Designing a minibinder for a penicillin-binding transpeptidase domain

The binder covers a patch of loops and helices on a penicillin-binding transpeptidase domain-containing protein from Roseobacteraceae. This surface mixes aromatic rings with serines and arginines, and the 93-residue binder meets it with several strands and a loop.

Target sequence: MAVFNLSRACRRFGWAIAAVTAMSNVSLADAVLDRDLFADTIGDKSSSFLALDLQSDQRCMLSDSDLETRHAPWSTFKIPNMLIALGTGHATGINDWRDWDRERRPPLAYWPREWRQGQTLESAFRRSALWYFQDIALDVGAPQYRETLTQWGYGNASAPNGSDSFWLGGPLALSVNEQTRFLQRLLTGGLTVDKAHLAGLMQAAEAGPLGNLTLYGKTGAGPVREGEFSGMFEGWYVGWLMHGDATKVVFAHHARGRNFSAIRSFRQSFAKDLLIACGFATGAK

Starting binder: ENIKATVEIKKGDNSVTADAVDVKKIGKNIQVLFAAVLDDDEGLTDYFVVALLDENGDISIDVFTLSTEDDLGIEVIVDIDKNGKKSKASKKF

Predicted structure:
């Protein structure tokens, strides 16, 4: 009698138990790409990569990535800095023009010719024209940066008073996890950002197709030791993938190499390879 | 110290030469910086070149550009004269 009652109850709840188990298993798996499959491409570089599917919350990472160590964002800081400029009204839109003041911002010898002219917010972003964003930083001021970057969870939110360079080698620093989390919150409505400002950022950061998706991103790089351009370099490629108006994936790639040339294209090209290997984009070059 | 340095950047049939724009001592080594613009069929490209001259007269070369192409298709040739002693190196990118 008890055995028949237990078997009847097990049959009725057996489907419910199996369904719950199947649903639980769907929510647990991160994708981990085997670093050894990319050993020739990585060579003697360091590389850490994380991507997040925004619909499923599935993470995809390169195995043995360092996701927690903070690094200077370098020019990837132009992403939050553009939004701060727009949000504080220190830029009125992506077409906001600033004249280059040669006396306040005398050209350094290594400036490309494209920096030696007036810029819009958009052109300064695309050209990585540092002086435009340094002038923004002085206009915004350090207290506003510390407040906004803290609210956004942007690394250590470090912006010393009077600095126009706190993203260049430090003290501002954030991890691969923190870059990815910031982009996730930005692109899912988790940050207080005007939709028109976000649309302006998307226009400036558009980097062309990746398979059937559109790639958006920003590079950053600099010497690991200040002023030592002949030594080790670190760098980033961070961004997102869209299908039409829908954001599908966010990602961050951090690399270090013996010199700049070791990571110059690797930052972007290897990030694309890993997005394809994650199954987050199709294999069109 | 009397440091004179030049760079030549070659891409196909096009080339440009430039003098050093900065010279800096880093430890016992000499860091030399160059800025050059190459005009080719695709337009103007800015190159920033760093060369490091060591105590043995060996030169290491690296190049900075906004291009994301894996192969820049350039050869960079650096000549450094330190107090009359000449050193030369080249590297392809």
């Amino acid at each position: 009698m008890a055995v028949f009652n237990l078997s009847r109850a097990c049959r009725r709840f057996g489907w419910a138990i199996a369904a719950v188990t199947a649903m639980s298993n769907v929510s647990l798996a991160d994708a981990v790409l085997d670093r050894d499959l990319f050993a020739d491409t990585i060579g003697d570089k360091s590389s850490s990569f994380l991507a997040l599917d925004l619909q499923s919350d599935q993470r995809c990472m390169l195995s043995d990535s360092d996701l927690e160590t903070r690094h200077a964002p370098w020019s990837t800081f132009k992403i939050p800095n553009m939004l701060i400029a727009l949000g504080t009204g220190h830029a009125t839109g992506i077409n906001d023009w600033r004249d280059w003041d040669r006396e306040r911002r005398p050209p350094l010898a290594y400036w490309p010719r494209e920096w030696r002219q007036g810029q819009t917010l958009e052109s300064a972003f695309r050209r990585s024209a540092l002086w435009y964003f340094q002038d923004i930083a002085l206009d915004v001021g350090a207290p506003q940066y510390r407040e906004t970057l803290t609210q956004w969870g942007y690394g250590n939110a470090s912006a010393p008073n009077g600095s126009d360079s706190f993203w260049l080698g430090g003290p501002l620093a954030l991890s691969v996890n923190e870059q990815t989390r910031f982009l996730q919150r930005l692109l899912t409505g988790g940050l207080t950002v005007d939709k028109a400002h976000l649309a302006g950022l998307m226009q400036a950061a558009e980097a062309g197709p990746l398979g059937n998706l559109t790639l958006y991103g920003k590079t950053g790089a600099g010497p690991v030791r200040e002023g030592e351009f002949s030594g080790m370099f670190e760098g980033w490629y961070v961004g997102w993938l869209m299908h039409g108006d829908a954001t599908k994936v966010v990602f961050a790639h951090h690399a270090r190499g013996r010199n700049f040339s070791a990571i110059r294209s690797f930052r972007q090209s290897f990030a694309k390879d890993l997005l394809i290997a994650c199954g987050f984009a199709t294999g069109a070059k | 110290e009397n440091i004179k340095a030049t760079v030549e950047i070659k891409k196909g049939d096009n080339s440009v030469t430039a003098d050093a724009v900065d010279v800096k001592k880093i430890g016992k080594n000499i860091q030399v910086l160059f800025a050059a613009v190459l005009d080719d069929d695709e337009g103007l490209t800015d190159y920033f070149v760093v060369a490091l001259l060591d105590e043995n007269g060996d030169i290491s070369i690296d190049v900075f550009t906004l291009s994301t192409e894996d192969d820049l298709g350039i050869e960079v040739i650096v000549d450094i004269d330190k107090n009359g002693k000449k050193s030369k190196a080249s590297k392809k990118f």

All structures here are models, and every verdict on binding is a prediction from the modeled interface rather than a measurement. Each step mutates the baseline, meaning the best binder so far, and is compared with it.

1. What happens on changing alanine 35 to phenylalanine and serine 67 to aspartate? Predicted affinity decreases, so the starting design remains the baseline. The alanine only grazes target Ala109, and the larger ring merely extends that light contact to Trp111, Pro112 and Arg113. Binder position 67 keeps its backbone hydrogen bond to target Arg264. These contacts do not explain the decline.

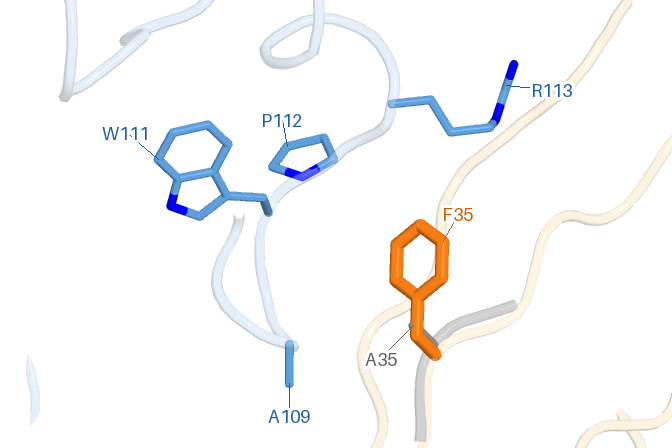
Alanine 35 to phenylalanine beside target Ala109, Trp111, Pro112 and Arg113, with the old side chain gray, the new one orange and target residues blue. Only one of the repeated predictions is pictured each time, with dashes for its possible hydrogen bonds; some don't hold up in repeat predictions, and the text doesn't count them.

2. How does the binder fare with glutamate 69 to leucine and phenylalanine 93 to alanine? It scores below the baseline and is set aside. Position 69 still bonds to target Arg264 through its backbone, but alanine loses the phenylalanine's packing against target Ser261. Binder Ile26 also leaves target Glu228, so reduced packing is a plausible cause.

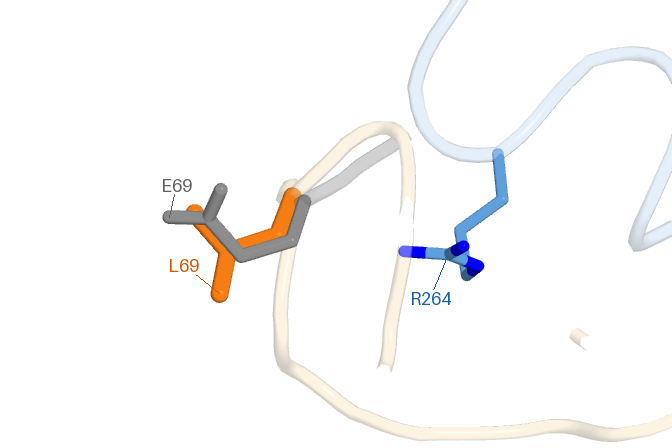
Glutamate 69 to leucine, shown with target Arg264.

3. What about serine 60 to lysine with leucine 66 to glutamine? Predicted affinity increases, and both mutations enter the baseline. Position 60 has no stable contact before or after. Leucine 66 only brushes target Arg127, whereas glutamine's amide makes a hydrogen bond to that residue's backbone. This bond is the likelier source of the gain, though neither mutation is tested alone.

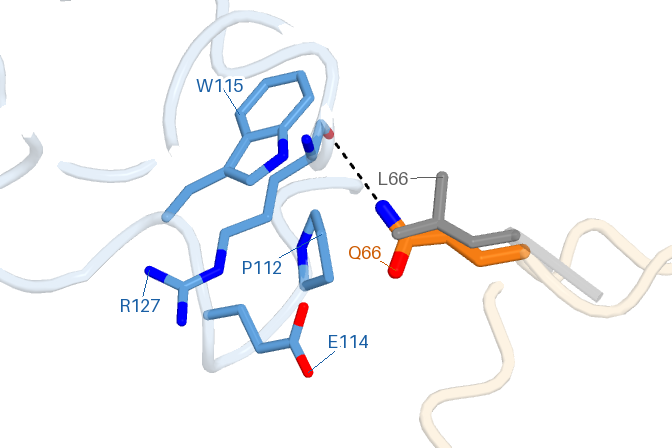
Leucine 66 to glutamine among target Pro112, Glu114, Trp115 and Arg127.

4. What comes of isoleucine 26 to leucine and valine 63 to glutamine? Predicted affinity is much lower, and the baseline stands. Position 26 still rests against target Glu228. At position 63, a side-chain hydrogen bond to target Ser261 replaces the backbone one. Binder Phe48 also loses target Ala109 and Phe229, and binder Gln66 loses its bond to Arg127, suggesting a wider disturbance that new hydrogen bonds elsewhere fail to offset.

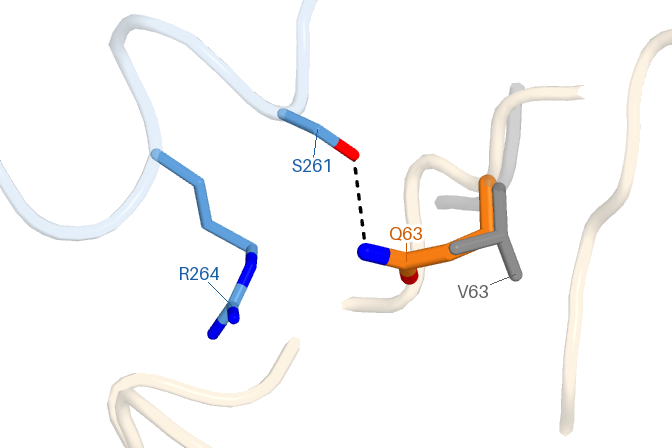
Valine 63 to glutamine near target Ser261 and Arg264.

5. Where do leucine 33 to methionine and valine 37 to threonine leave the design? Predicted affinity is about the same, and neither is kept. Methionine takes over leucine's contact with target Phe229, and threonine lies against target Arg113 as valine does. Side chains of similar size seem to do the same jobs here.

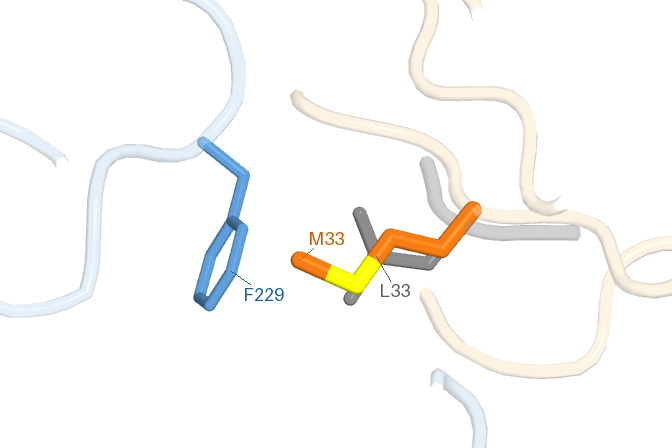
Leucine 33 to methionine beside target Phe229.

6. What if valine 37 to threonine comes with aspartate 62 to serine? The pair is computed to be strongly unfavorable and is dropped. Aspartate 62 sits against target Asn259 and hydrogen-bonds to the backbones of Phe260 and Ser261 and to the Ser261 side chain. The shorter, neutral serine makes only glancing contacts. Since threonine 37 retains its packing and is tolerated in step 5, the lost aspartate network is the probable cause.

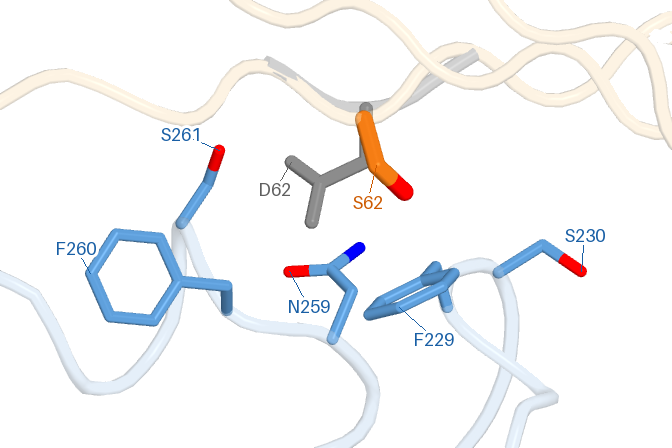
Aspartate 62 to serine with target Phe229, Ser230, Asn259, Phe260 and Ser261.

7. What is the effect of valine 21 to isoleucine and aspartate 46 to tryptophan? The combination is expected to hurt greatly, leaving the baseline as it is. Position 21 stays against target Ala109. Tryptophan still touches target Pro112 but gives up the aspartate's salt bridge to Arg113 and its hydrogen bond to that residue's backbone. Bulk appears a poor substitute for the charge pairing.

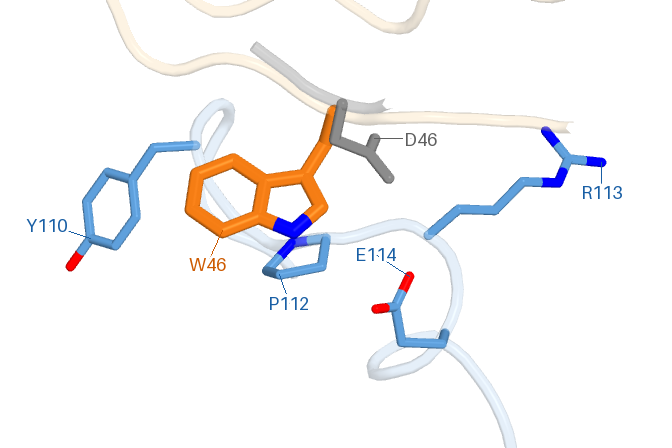
Aspartate 46 to tryptophan beside target Tyr110, Pro112, Arg113 and Glu114.

8. How do glutamine 31 to glutamate and leucine 33 to glutamine compare with the baseline? The design scores above it and takes its place. Position 31 trades hydrogen bonds to the backbones of target Gly227 and Phe229 for packing against Ser230 and bonds to its backbone and side chain. Position 33 lets go of target Phe229, while binder Gln66 gains a bond to target Glu114. Glutamine 31 also bonds to Ser230 in several discarded variants, so those bonds alone may not explain the gain.

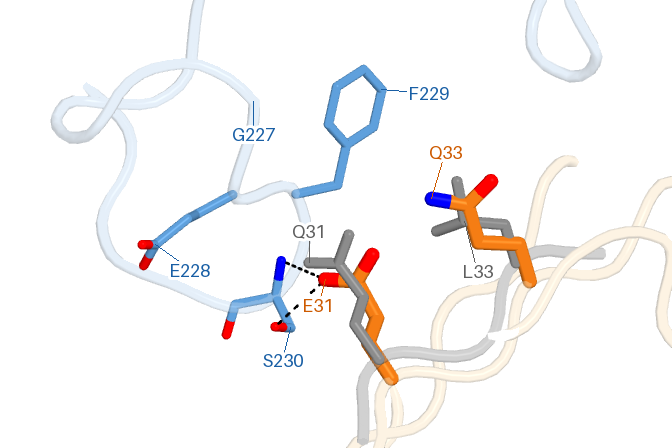
Glutamine 31 to glutamate and leucine 33 to glutamine with target Gly227, Glu228, Phe229 and Ser230.

9. What follows from aspartate 46 to lysine and aspartate 62 to asparagine? Predicted affinity decreases sharply, and both are discarded. The binder cannot be placed reliably, so its new contacts are unknown. Lysine presumably puts a positive charge near target Arg113, while asparagine removes the carboxylate that bonds to target Phe260 and Ser261.

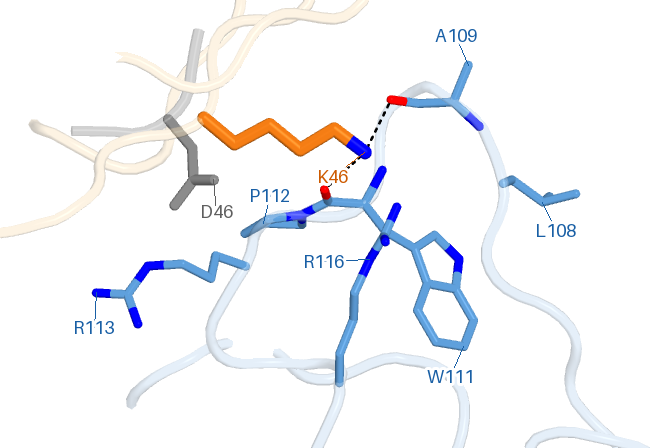
Aspartate 46 to lysine, with target residues including Pro112, Arg113 and Arg116.

10. And alanine 35 to histidine together with aspartate 46 to lysine? This design scores far below the baseline, which stays. Again the model finds no dependable placement, even with binder Asp62 intact. The shared charge reversal is the natural suspect, although the histidine may contribute.

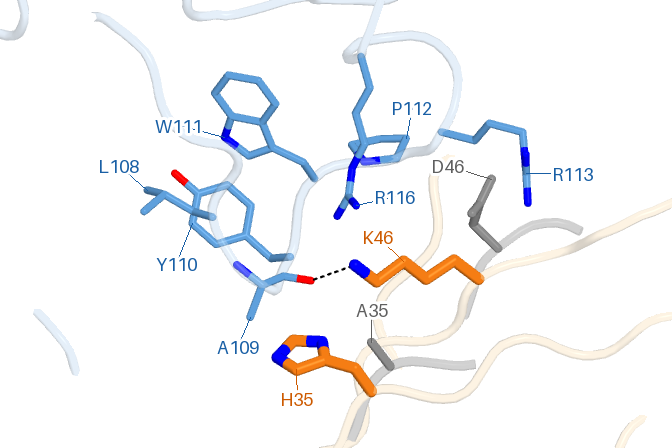
Aspartate 46 to lysine and alanine 35 to histidine, with target residues including Ala109, Pro112 and Arg113.

11. What do glutamate 69 to aspartate and aspartate 70 to lysine do? Predicted affinity hardly moves, and the baseline is retained. Position 69 keeps its bond to target Arg264, which uses the binder's backbone. Lysine 70 loses the aspartate's hydrogen bond to target Ser265 and only skims the surface, suggesting that this bond matters little.

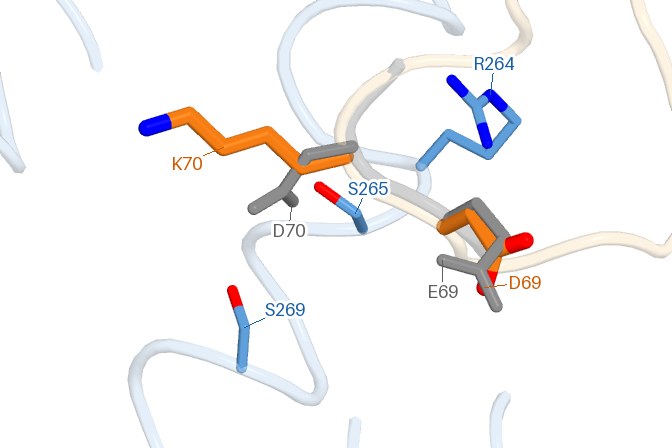
Glutamate 69 to aspartate and aspartate 70 to lysine near target Arg264, Ser265 and Ser269.

12. How about isoleucine 26 to methionine with valine 63 to phenylalanine? The pair is computed to be highly unfavorable and is not adopted. Methionine maintains contact with target Glu228. Phenylalanine lies against target Ser261 and Arg264, but the backbone hydrogen bond from position 63 to Ser261 disappears, as in step 4. Larger side chains may displace this strand, though position 26 changes in both steps too.

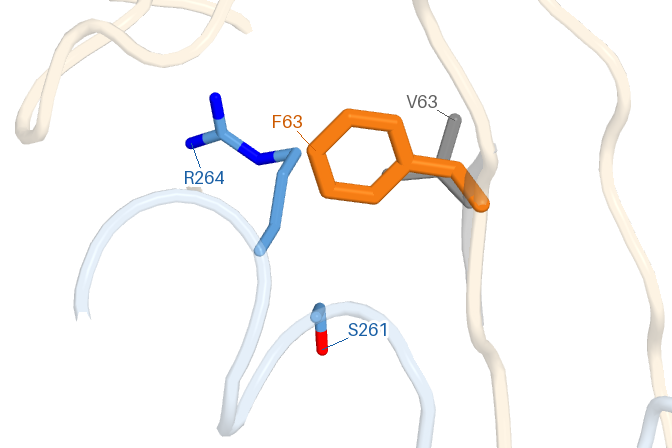
Valine 63 to phenylalanine beside target Ser261 and Arg264.

13. What results from aspartate 22 to glutamate and threonine 68 to aspartate? The design scores about level with the baseline and is not carried forward. Position 22 has no lasting target contact in either form. Position 68 loosens its packing against target Gln268, and binder Gln66 loses its bond to target Glu114, so neither contact appears essential.

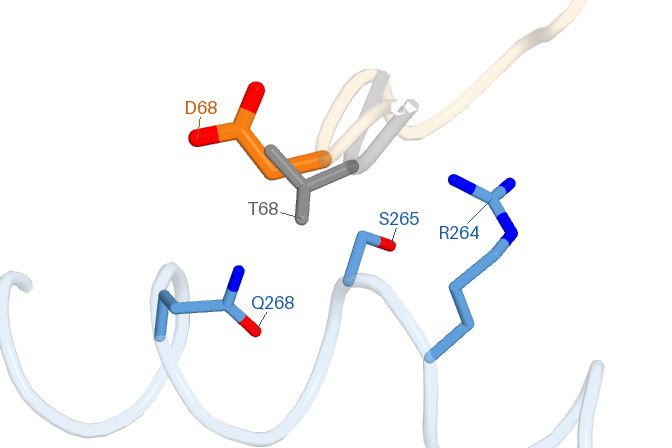
Threonine 68 to aspartate with target Arg264, Ser265 and Gln268.

14. How does the binder respond to phenylalanine 48 to valine and leucine 72 to aspartate? Predicted affinity is far lower, and the baseline holds. The phenylalanine spans target Ala109, Tyr110 and Phe229, whereas valine reaches only Tyr110. Position 72 exchanges packing against target Arg264 for a salt bridge. Binder Phe64 and Phe93 also lose contact with target Phe229 and Ser261, respectively. The new charge pair apparently cannot make up for the lost packing.

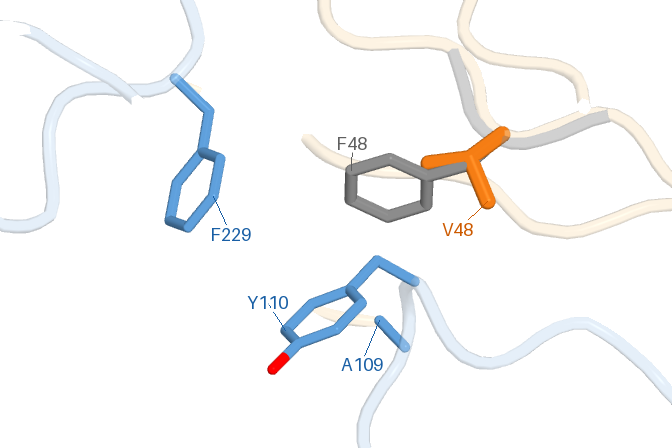
Phenylalanine 48 to valine among target Ala109, Tyr110 and Phe229.

The best design overall comes from step 8, and its predicted affinity is much higher than the starting binder's, with a confidently modeled interface. It carries serine 60 to lysine, leucine 66 to glutamine, glutamine 31 to glutamate and leucine 33 to glutamine.

Final binder: ENIKATVEIKKGDNSVTADAVDVKKIGKNIEVQFAAVLDDDEGLTDYFVVALLDENGDIKIDVFTQSTEDDLGIEVIVDIDKNGKKSKASKKF

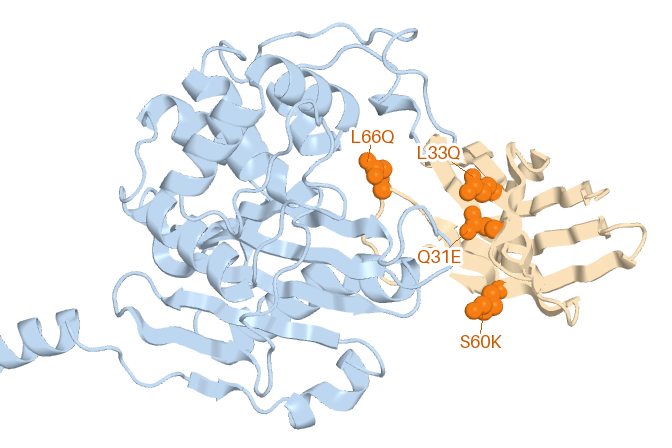
The final complex, with the target pale blue, the binder pale orange and side chains that differ from the start as orange spheres.

For this target, the predictions favor two aspartate anchors on the binder: Asp46 paired with target Arg113, and Asp62 bonded to target Phe260 and Ser261. Around them they favor hydrophobic packing, with binder Phe48 and Phe64 against the target's aromatic rings, Leu72 along target Arg264 and Phe93 against target Ser261. A compact valine at binder position 63 goes with the backbone bond to Ser261.

The predicted gains come with polar binder side chains, Glu31 facing target Ser230 and Gln66 reaching the backbone of target Arg127, accompanied by Gln33 and Lys60. Binder positions 22, 37, 68 and 70 look more forgiving. Because every mutation comes paired with another, individual roles remain inferences, but the predictions argue against replacing either anchor, enlarging position 63 or shrinking the phenylalanines at 48 and 93.